# Designing a minibinder against a GatB/YqeY domain-containing protein

The target is a GatB/YqeY domain-containing protein from Eubacteriales.

Target sequence: MLLEKLNDAVKDAMRNKDAVTRDTLRGVVADIKLAAKESKHDLDEAEELAILNKHVKQVKESIEAYTAGNRSDLADEEQAKLNALAGFLPKQMTEEDVRSLVEKTIAEQGLDTSNKGLLMKNLMPLFKGKADGKMVNEIIASFVK

Starting binder sequence: SSEQAEPLIRIARRMVENGRVMEPLELEGGEIVVDEIRPLRPDEDPEAVAEEIERRLRELAAQ

Folding the sequences together gives this model.
């Protein structure tokens, strides 16, 4: 489970005196535990991954803001946080992998390729957390008649 | 410069939607930088904060 891997990595970061990794991963662990407490159940791996991805999104936004705002020093600090988080993301699908799954799913489910909204609704969830959303969107759009 | 302001405004509004506030600062010579990023406070109205940050960025860019 992702929570167990995160806890182990926090322990390793403590041993290695890697404060950035320690604190970054502790933040994810804390949010997972808070969500479990508020929902009154243990989270499954998909729910844990959603929390990890929220942290990744926030760090990427900070990098974008600091870069656009001429703070490369702070953008570099945020990049270190991103590096610590990235190792826990599932392997990302290549463009070829995404295209193949889109083709397969359209054929298997008989999806209407003349309706972009229906294609997006049925196909986008397959790639959540597994592929770059912009890349996936562009590939799905290429199948619209 | 106005060239810098529009990307910052777009980023700032998106960040407020996600519960974080990008604080701009004007340096000597008119360069705009991001001073800090902080959480939106519970007593802040997200739209009011976004409008104020946009207003400040547009004012700085108009110099």
């Amino acid at each position: 489970m992702l929570l167990e891997k995160l806890n182990d990595a926090v322990k390793d970061a403590m041993r290695n005196k890697d404060a950035v990794t320690r604190d970054t991963l502790r933040g994810v662990v804390a949010d997972i535990k808070l969500a479990a407490k508020e929902s009154k159940h243990d989270l499954d791996e998909a729910e844990e991954l959603a929390i990890l991805n929220k942290h990744v999104k926030q760090v990427k936004e900070s990098i974008e803001a600091y870069t656009a705002g001429n703070r490369s020093d702070l953008a570099d600090e945020e990049q270190a946080k991103l590096n610590a988080l990235a190792g826990f993301l599932p392997k990302q699908m290549t463009e070829e992998d995404v295209r193949s799954l889109v083709e397969k799913t359209i054929a298997e489910q008989g999806l209407d390729t003349s309706n972009k909204g229906l294609l997006m609704k049925n196909l986008m969830p397959l790639f959540k957390g597994k592929a770059d959303g912009k890349m996936v969107n562009e590939i799905i759009a290429s199948f619209v008649k | 410069s106005s060239e810098q302001a529009e990307p910052l405004i777009r980023i700032a509004r998106r960040m407020v939607e996600n519960g974080r506030v990008m604080e701009p600062l004007e340096l000597e010579g008119g360069e705009i930088v991001v001073d800090e990023i902080r959480p939106l406070r519970p007593d802040e109205d997200p739209e009011a904060v976004a409008e104020e940050i946009e207003r400040r960025l547009r004012e700085l860019a108009a110099q």

Every structure and every effect on binding described here is predicted by computation, and none is measured.

## Design 1

What does I11K+N18S do to the starting binder?

Prediction: A large loss, with no reliable placement on the target. In the binder's first helix, I11 rests against target E64 and A65, while N18 hydrogen-bonds to target E61. Lysine puts a charge at a packing position and serine has a shorter reach, so either could be responsible. The starting binder remains the running best.

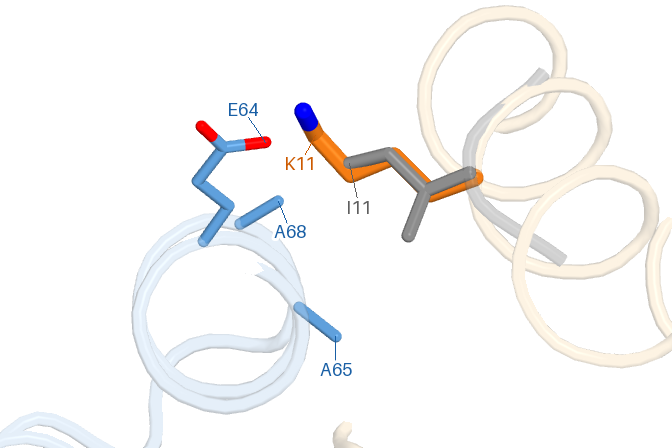
I11K is shown beside target E64, A65 and A68, with the old side chain gray, the new one orange and target residues blue. Throughout, dashed lines are the polar contacts of just the one model drawn; a bond that most other predictions lack is treated as absent in the text.

## Design 2

How does the binder respond to I11A+E31K+V33A+D35E?

Prediction: The modelled interface deteriorates sharply, leaving the binding position uncertain. On the binder's third strand, E31 had hydrogen-bonded to target N70 and V33 had leaned on target R71; loop residue D35 only grazed the target. The alanines trim two packing side chains at once, a plausible cost that cannot be separated from the other changes.

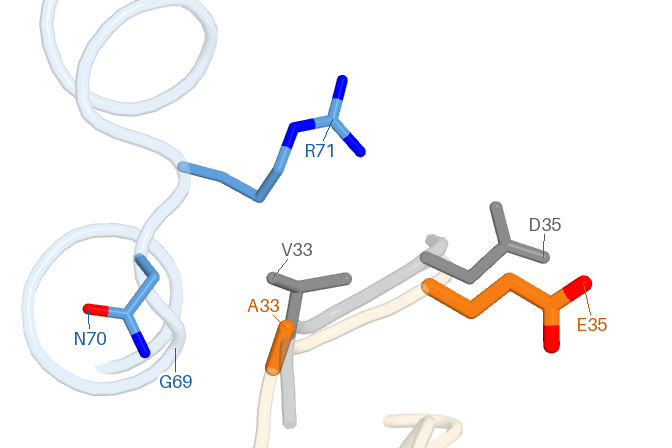
V33A and D35E are shown with target G69, N70 and R71.

## Design 3

What follows from M15A+E28R+V34F+D35V?

Prediction: The combination is computed to be strongly unfavorable, and no dependable complex emerges. Binder M15, E28 and D35 had little or no contact. Binder V34, however, had nestled against target Y66 and G69, with backbone hydrogen bonds to G69 and R71. Phenylalanine may be awkward in so close a fit, though it is only one of four suspects.

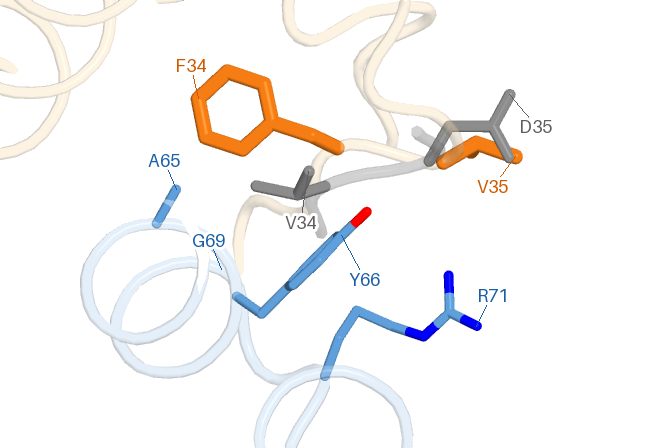
V34F and D35V, overlaid on the earlier design's pose, appear with target A65, Y66, G69 and R71.

## Design 4

Where does L8Q+I11Y+M15D+R20I lead?

Prediction: To a large loss, without a trustworthy docking arrangement. Binder L8 had covered target A68, and R20, on the first strand, had hydrogen-bonded to target Q58 and S62 and formed a salt bridge with E61. Isoleucine cannot supply those bonds. Meanwhile, the helix face turns more polar, and binder D15 brings a negative charge toward target E61.

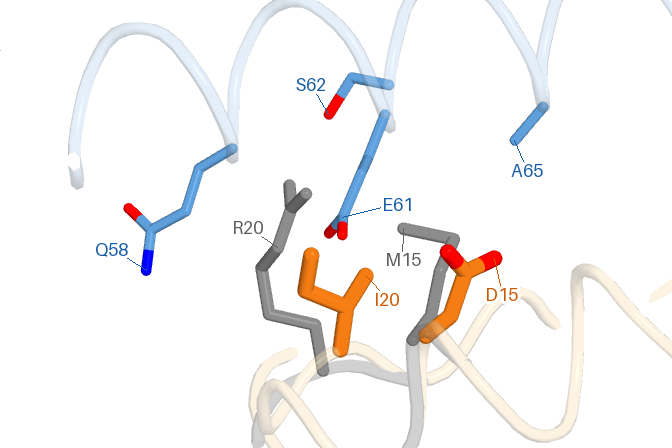
R20I and M15D, overlaid on the earlier design's pose, appear with target Q58, E61, S62 and A65.

## Design 5

What is the effect of R14Q+N18D+E31Q+V34F?

Prediction: A loss, though the binder still finds a position. Binder Q14 gives up arginine's salt bridge with target E64, and D18 replaces a hydrogen bond to target E61 with a nearby like charge. Both changes seem ill suited to this acidic patch.

Binder Q31 makes no steady contact, and F34 keeps its contacts with target G69 and R71 but loses Y66 and the backbone pairing with G69. Binder V33 leaves target R71, while I37 gains a backbone hydrogen bond to target Y66. The starting binder is still the running best.

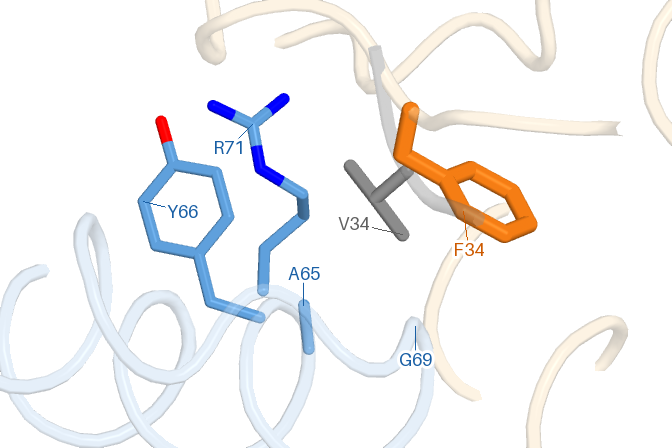
V34F is shown with target A65, Y66, G69 and R71.

## Design 6

How does R20T+E31Q compare with the running best?

Prediction: The modelled interface improves. Binder T20 gives up arginine's salt bridge and hydrogen bonds but stays against target Q58, and Q31 lies against target N70 where glutamate had hydrogen-bonded. Binder N18 now also meets target K57 and forms a backbone hydrogen bond with Q58, and I37 adds one with target Y66.

The shorter side chain at 20 may let its neighbors settle closer, but neither mutation is tested alone. Both carry forward into the new running best.

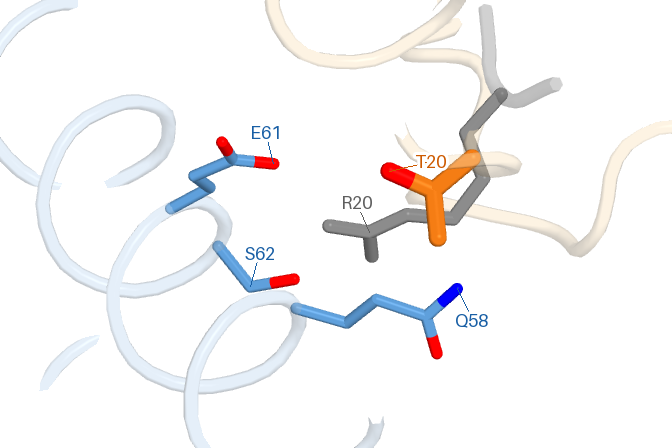
R20T is shown with target Q58, E61 and S62.

## Design 7

What happens when Q4V+P7L+D35H+E36W is added?

Prediction: A gain. Binder P7 had no steady contact, whereas L7 reaches target A68, extending the helix's nonpolar face with a residue that generally suits helices better. Binder H35 makes a backbone hydrogen bond with target R71, as V34 loses its own to that residue. Binder V4 and W36 only skim the target.

The added packing is a reasonable explanation, although the credit belongs to the group. All four mutations carry forward, and this becomes the running best.

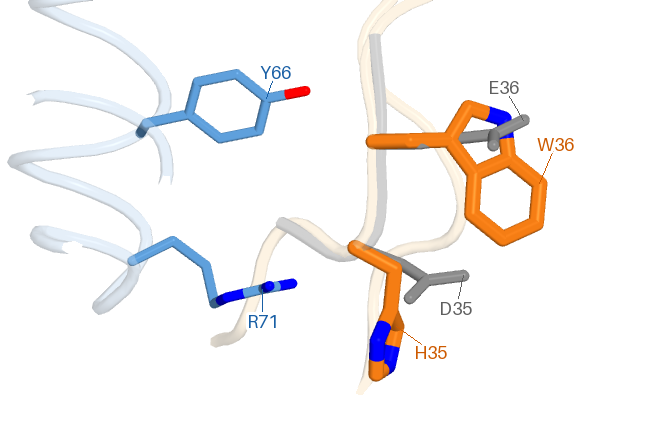
D35H and E36W are shown with target Y66 and R71.

## Design 8

What does I11W+T20V do to this running best?

Prediction: It is computed to be highly unfavorable, and the binder's placement becomes unreliable. Tryptophan is much bulkier than binder I11 and may not fit over target E64 and A65. Valine keeps the shape of binder T20 but removes its hydroxyl beside the polar target Q58. Either change could matter.

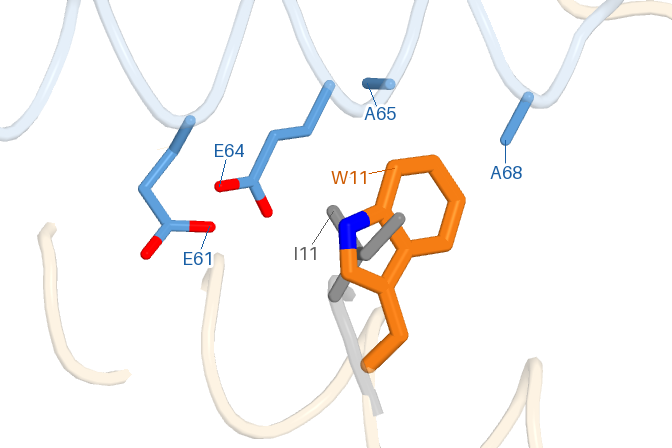
I11W is shown with target E61, E64, A65 and A68.

## Design 9

How does L8F+I37V fare?

Prediction: The modelled interface deteriorates markedly. Binder F8 keeps leucine's contact with target A68 and adds G69, but neighboring L7 loses its hold on A68. On the fourth strand, V37 retains isoleucine's packing against target S62 and Y66 and the backbone bond to Y66. The ring may displace L7, yet these modest contact changes do not explain so large a loss.

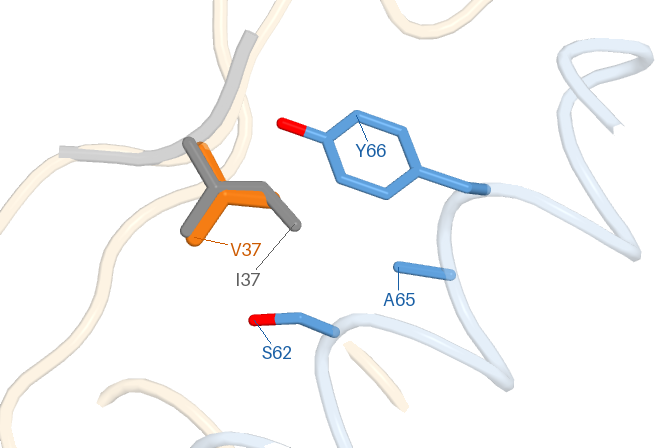
I37V is shown with target S62, A65 and Y66.

## Design 10

What comes of M15L+V34P?

Prediction: A large loss. Binder M15 spans target E61 and A65 in the running best, while L15 reaches only E61. Binder P34 still sits against target Y66 and G69, but the backbone pairing with G69 disappears, consistent with proline's lack of an amide hydrogen. The backbone bond to target R71 shifts from binder H35 to P34. Both the helix and the strand give something up, so the cost may be shared.

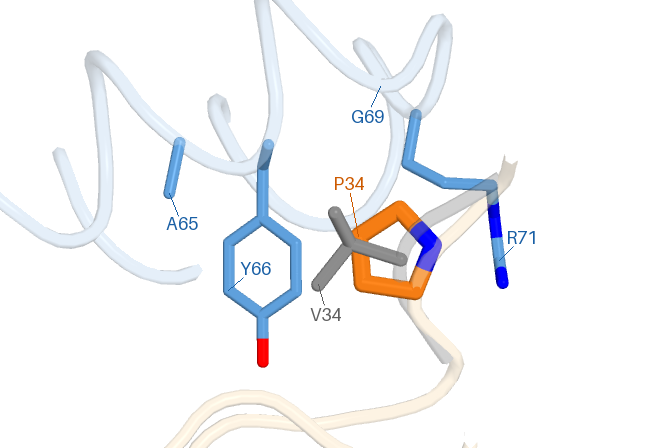
V34P is shown with target A65, Y66, G69 and R71.

## Design 11

What should we expect from N18K+Q31F+I32Y+V33I?

Prediction: A steep loss, with no credible bound arrangement. Binder N18 had engaged target K57, Q58 and E61; lysine could pair with E61, but might also be repelled by K57. Phenylalanine cannot keep the hydrogen bond that binder Q31 makes to target N70 in the running best. Binder positions 32 and 33 also grow beside the target's N70–R71 loop, so no single cause stands out.

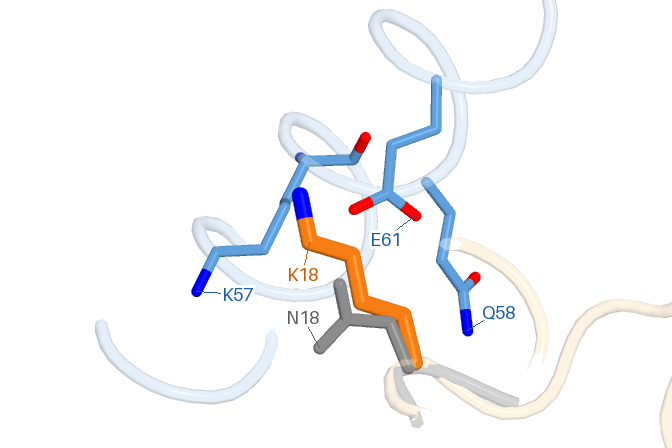
N18K, overlaid on the earlier design's pose, appears with target K57, Q58 and E61.

## Design 12

What does the pair L8I+V34T bring?

Prediction: The modelled interface deteriorates severely, and the complex is no longer well defined. Isoleucine moves the branch point of binder L8, which had covered target A68. Threonine puts a hydroxyl where binder V34 had offered a methyl group, near target Y66 and G69. Side-chain size hardly changes, suggesting that shape or polarity matters at one or both sites.

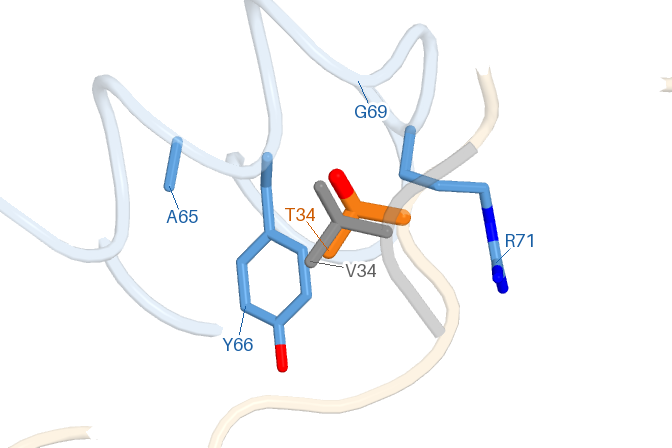
V34T is shown with target A65, Y66, G69 and R71.

## Design 13

How does I11V+I37M affect the running best?

Prediction: The pair is computed to be very unfavorable, with no convincing position for the binder. Valine shortens binder I11 over target E64 and A65, while methionine replaces the branched I37 with a longer, flexible chain at target S62 and Y66. Preserving nonpolar character at both positions is apparently not enough.

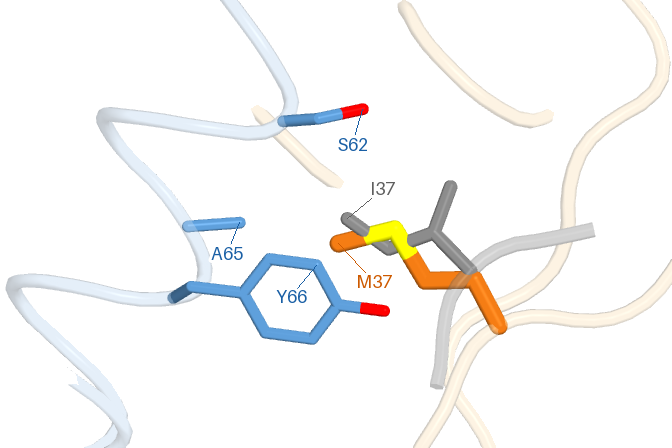
I37M is shown with target S62, A65 and Y66.

## Design 14

What is the result of R14F+M15Y?

Prediction: A large loss, leaving the mode of binding unresolved. Phenylalanine cannot form the salt bridge that binder R14 made with target E64. Tyrosine sets a rigid ring where the flexible M15 lay across target E61 and A65. Lost charge pairing and crowding are both possible causes.

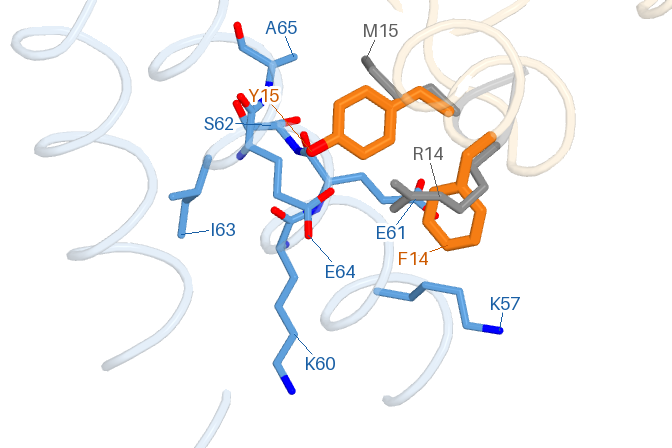
R14F and M15Y, overlaid on the earlier design's pose, appear along the target helix from K57 to A65, including E61 and E64.

## Design 15

Where does L7D+Q31T+V33F+I37N leave the binder?

Prediction: At a heavy loss and without a dependable placement. Binder L7 had covered target A68, and I37 had met target S62 and Y66; both now become polar, which probably suits that packing poorly. Near the target loop, binder Q31 is shortened beside N70 and V33 is enlarged beside R71. Four contacts are altered together, so blame cannot be assigned.

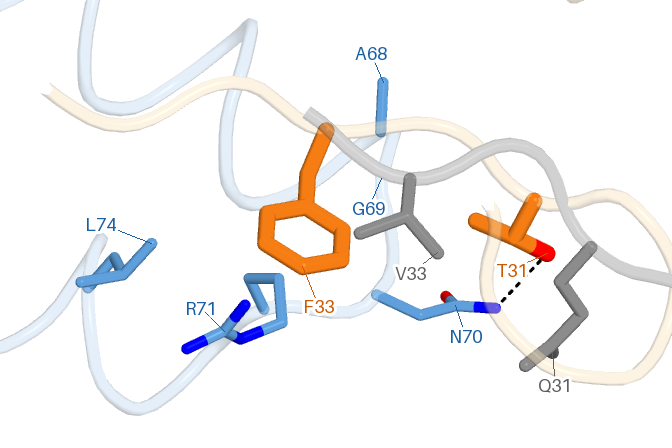
V33F and Q31T are shown with target A68, G69, N70, R71 and L74.

## Design 16

What happens with T20R+I37P?

Prediction: The modelled interface deteriorates drastically, and no reliable complex forms. Arginine returns to binder position 20, near target Q58, where the starting design accommodated it. That makes proline the likelier culprit, since it reshapes the I37 contact with target S62 and Y66 and may disturb the backbone bond to Y66. Arginine could still fit this newer background poorly.

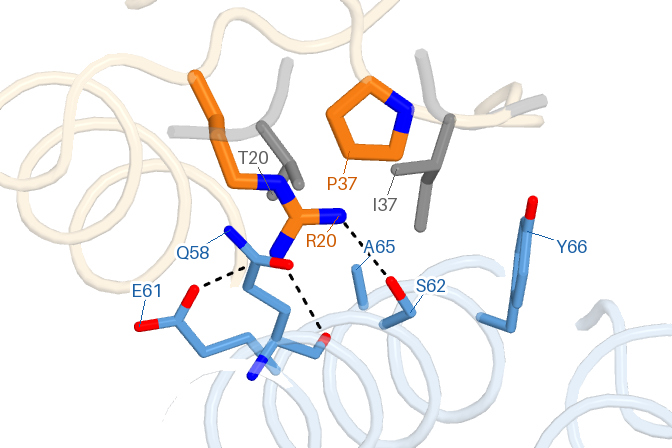
I37P and T20R are shown with target Q58, E61, S62, A65 and Y66.

## Design 17

How does I11L+G19N+T20R+V34F turn out?

Prediction: It is computed to be strongly unfavorable, with the binder's position left in doubt. Binder I11 changes shape over target E64 and A65, and loop residue G19 and its neighbor T20 both grow near target Q58. F34 gave up packing against target Y66 and backbone pairing with G69 in design 5; something similar may contribute here.

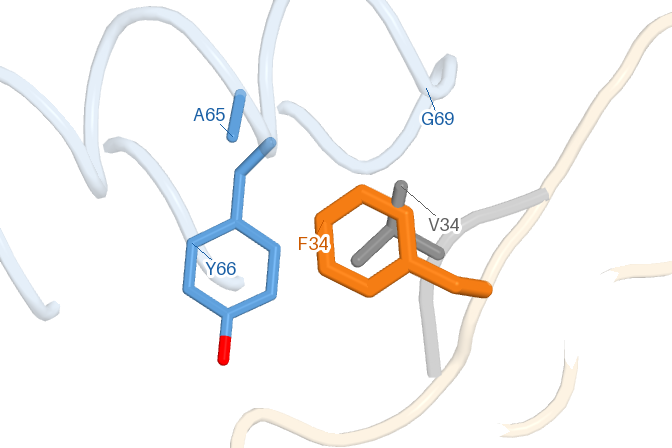
V34F is shown with target A65, Y66 and G69.

## Design 18

What does S2D+N18D+Q31K+I37P change?

Prediction: It brings a large loss, and the binder cannot be placed with confidence. Binder S2 had no steady contact, but N18, Q31 and I37 each took part in hydrogen bonds, with target E61, N70 and Y66 among their respective partners. D18 may again face repulsion from E61, K31 adds positive charge near target R71, and P37 constrains the strand.

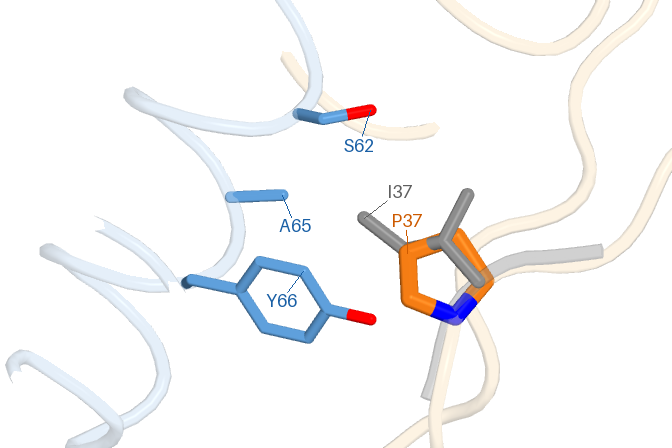
I37P, overlaid on the earlier design's pose, appears with target S62, A65 and Y66.

## Design 19

What is the outcome of I11R+R14Q+G19S+I32Q?

Prediction: The modelled interface deteriorates greatly, with no trustworthy binding geometry. Binder G19 and I32 had only brushed the target. The likelier costs lie on the helix, where I11 packed against target E64 and A65 and R14 paired with E64. Moving the positive charge from 14 to 11 does not appear to compensate in this combination.

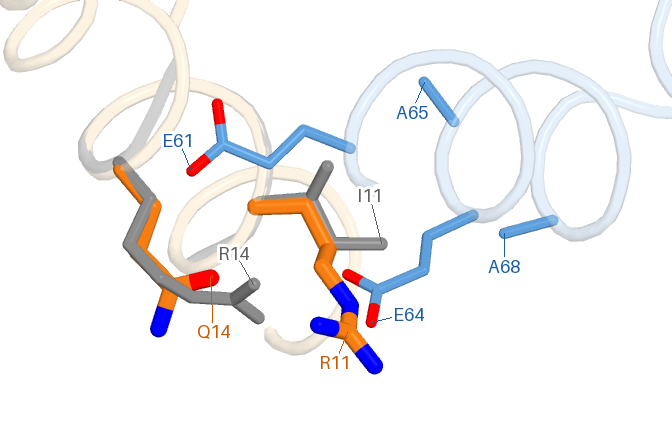
I11R and R14Q, overlaid on the earlier design's pose, appear with target E61, E64, A65 and A68.

## The overall best and what the target wants

Design 7 is the overall best, carrying Q4V+P7L+R20T+E31Q+D35H+E36W. It has a confidently modelled interface and a large predicted gain over the start.

Final binder sequence: SSEVAELLIRIARRMVENGTVMEPLELEGGQIVVHWIRPLRPDEDPEAVAEEIERRLRELAAQ

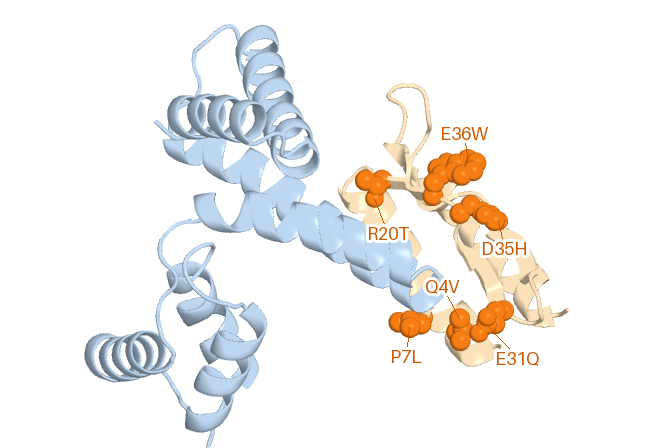
The final complex shows the target in pale blue and the binder in pale orange, with side chains that differ from the start as orange spheres.

The predictions favor a nonpolar helix face on the binder: L7 and L8 over target A68, I11 over E64 and A65, and M15 over E61 and A65. Beside it, they favor positive R14 for target E64, neutral polar N18 for K57, Q58 and E61, and compact T20 against Q58.

On the strands, they favor binder Q31 hydrogen-bonding to target N70 and branched nonpolar residues at 33, 34 and 37. Binder V33 meets target R71, V34 meets Y66 and G69, and I37 meets S62 and Y66. Backbone bonds from binder 34, 35 and 37 to target G69, R71 and Y66 complete the interface.

Every design tests mutations in combination, so the cautions are inferences. The predictions argue against proline at binder 34 or 37, acidic residues facing target E61, removing the charge at 14, and bulky rings or polar groups at the main packing positions. Even conservative replacements at 8, 11, 34 and 37 accompany large predicted losses, which favors keeping their exact shapes.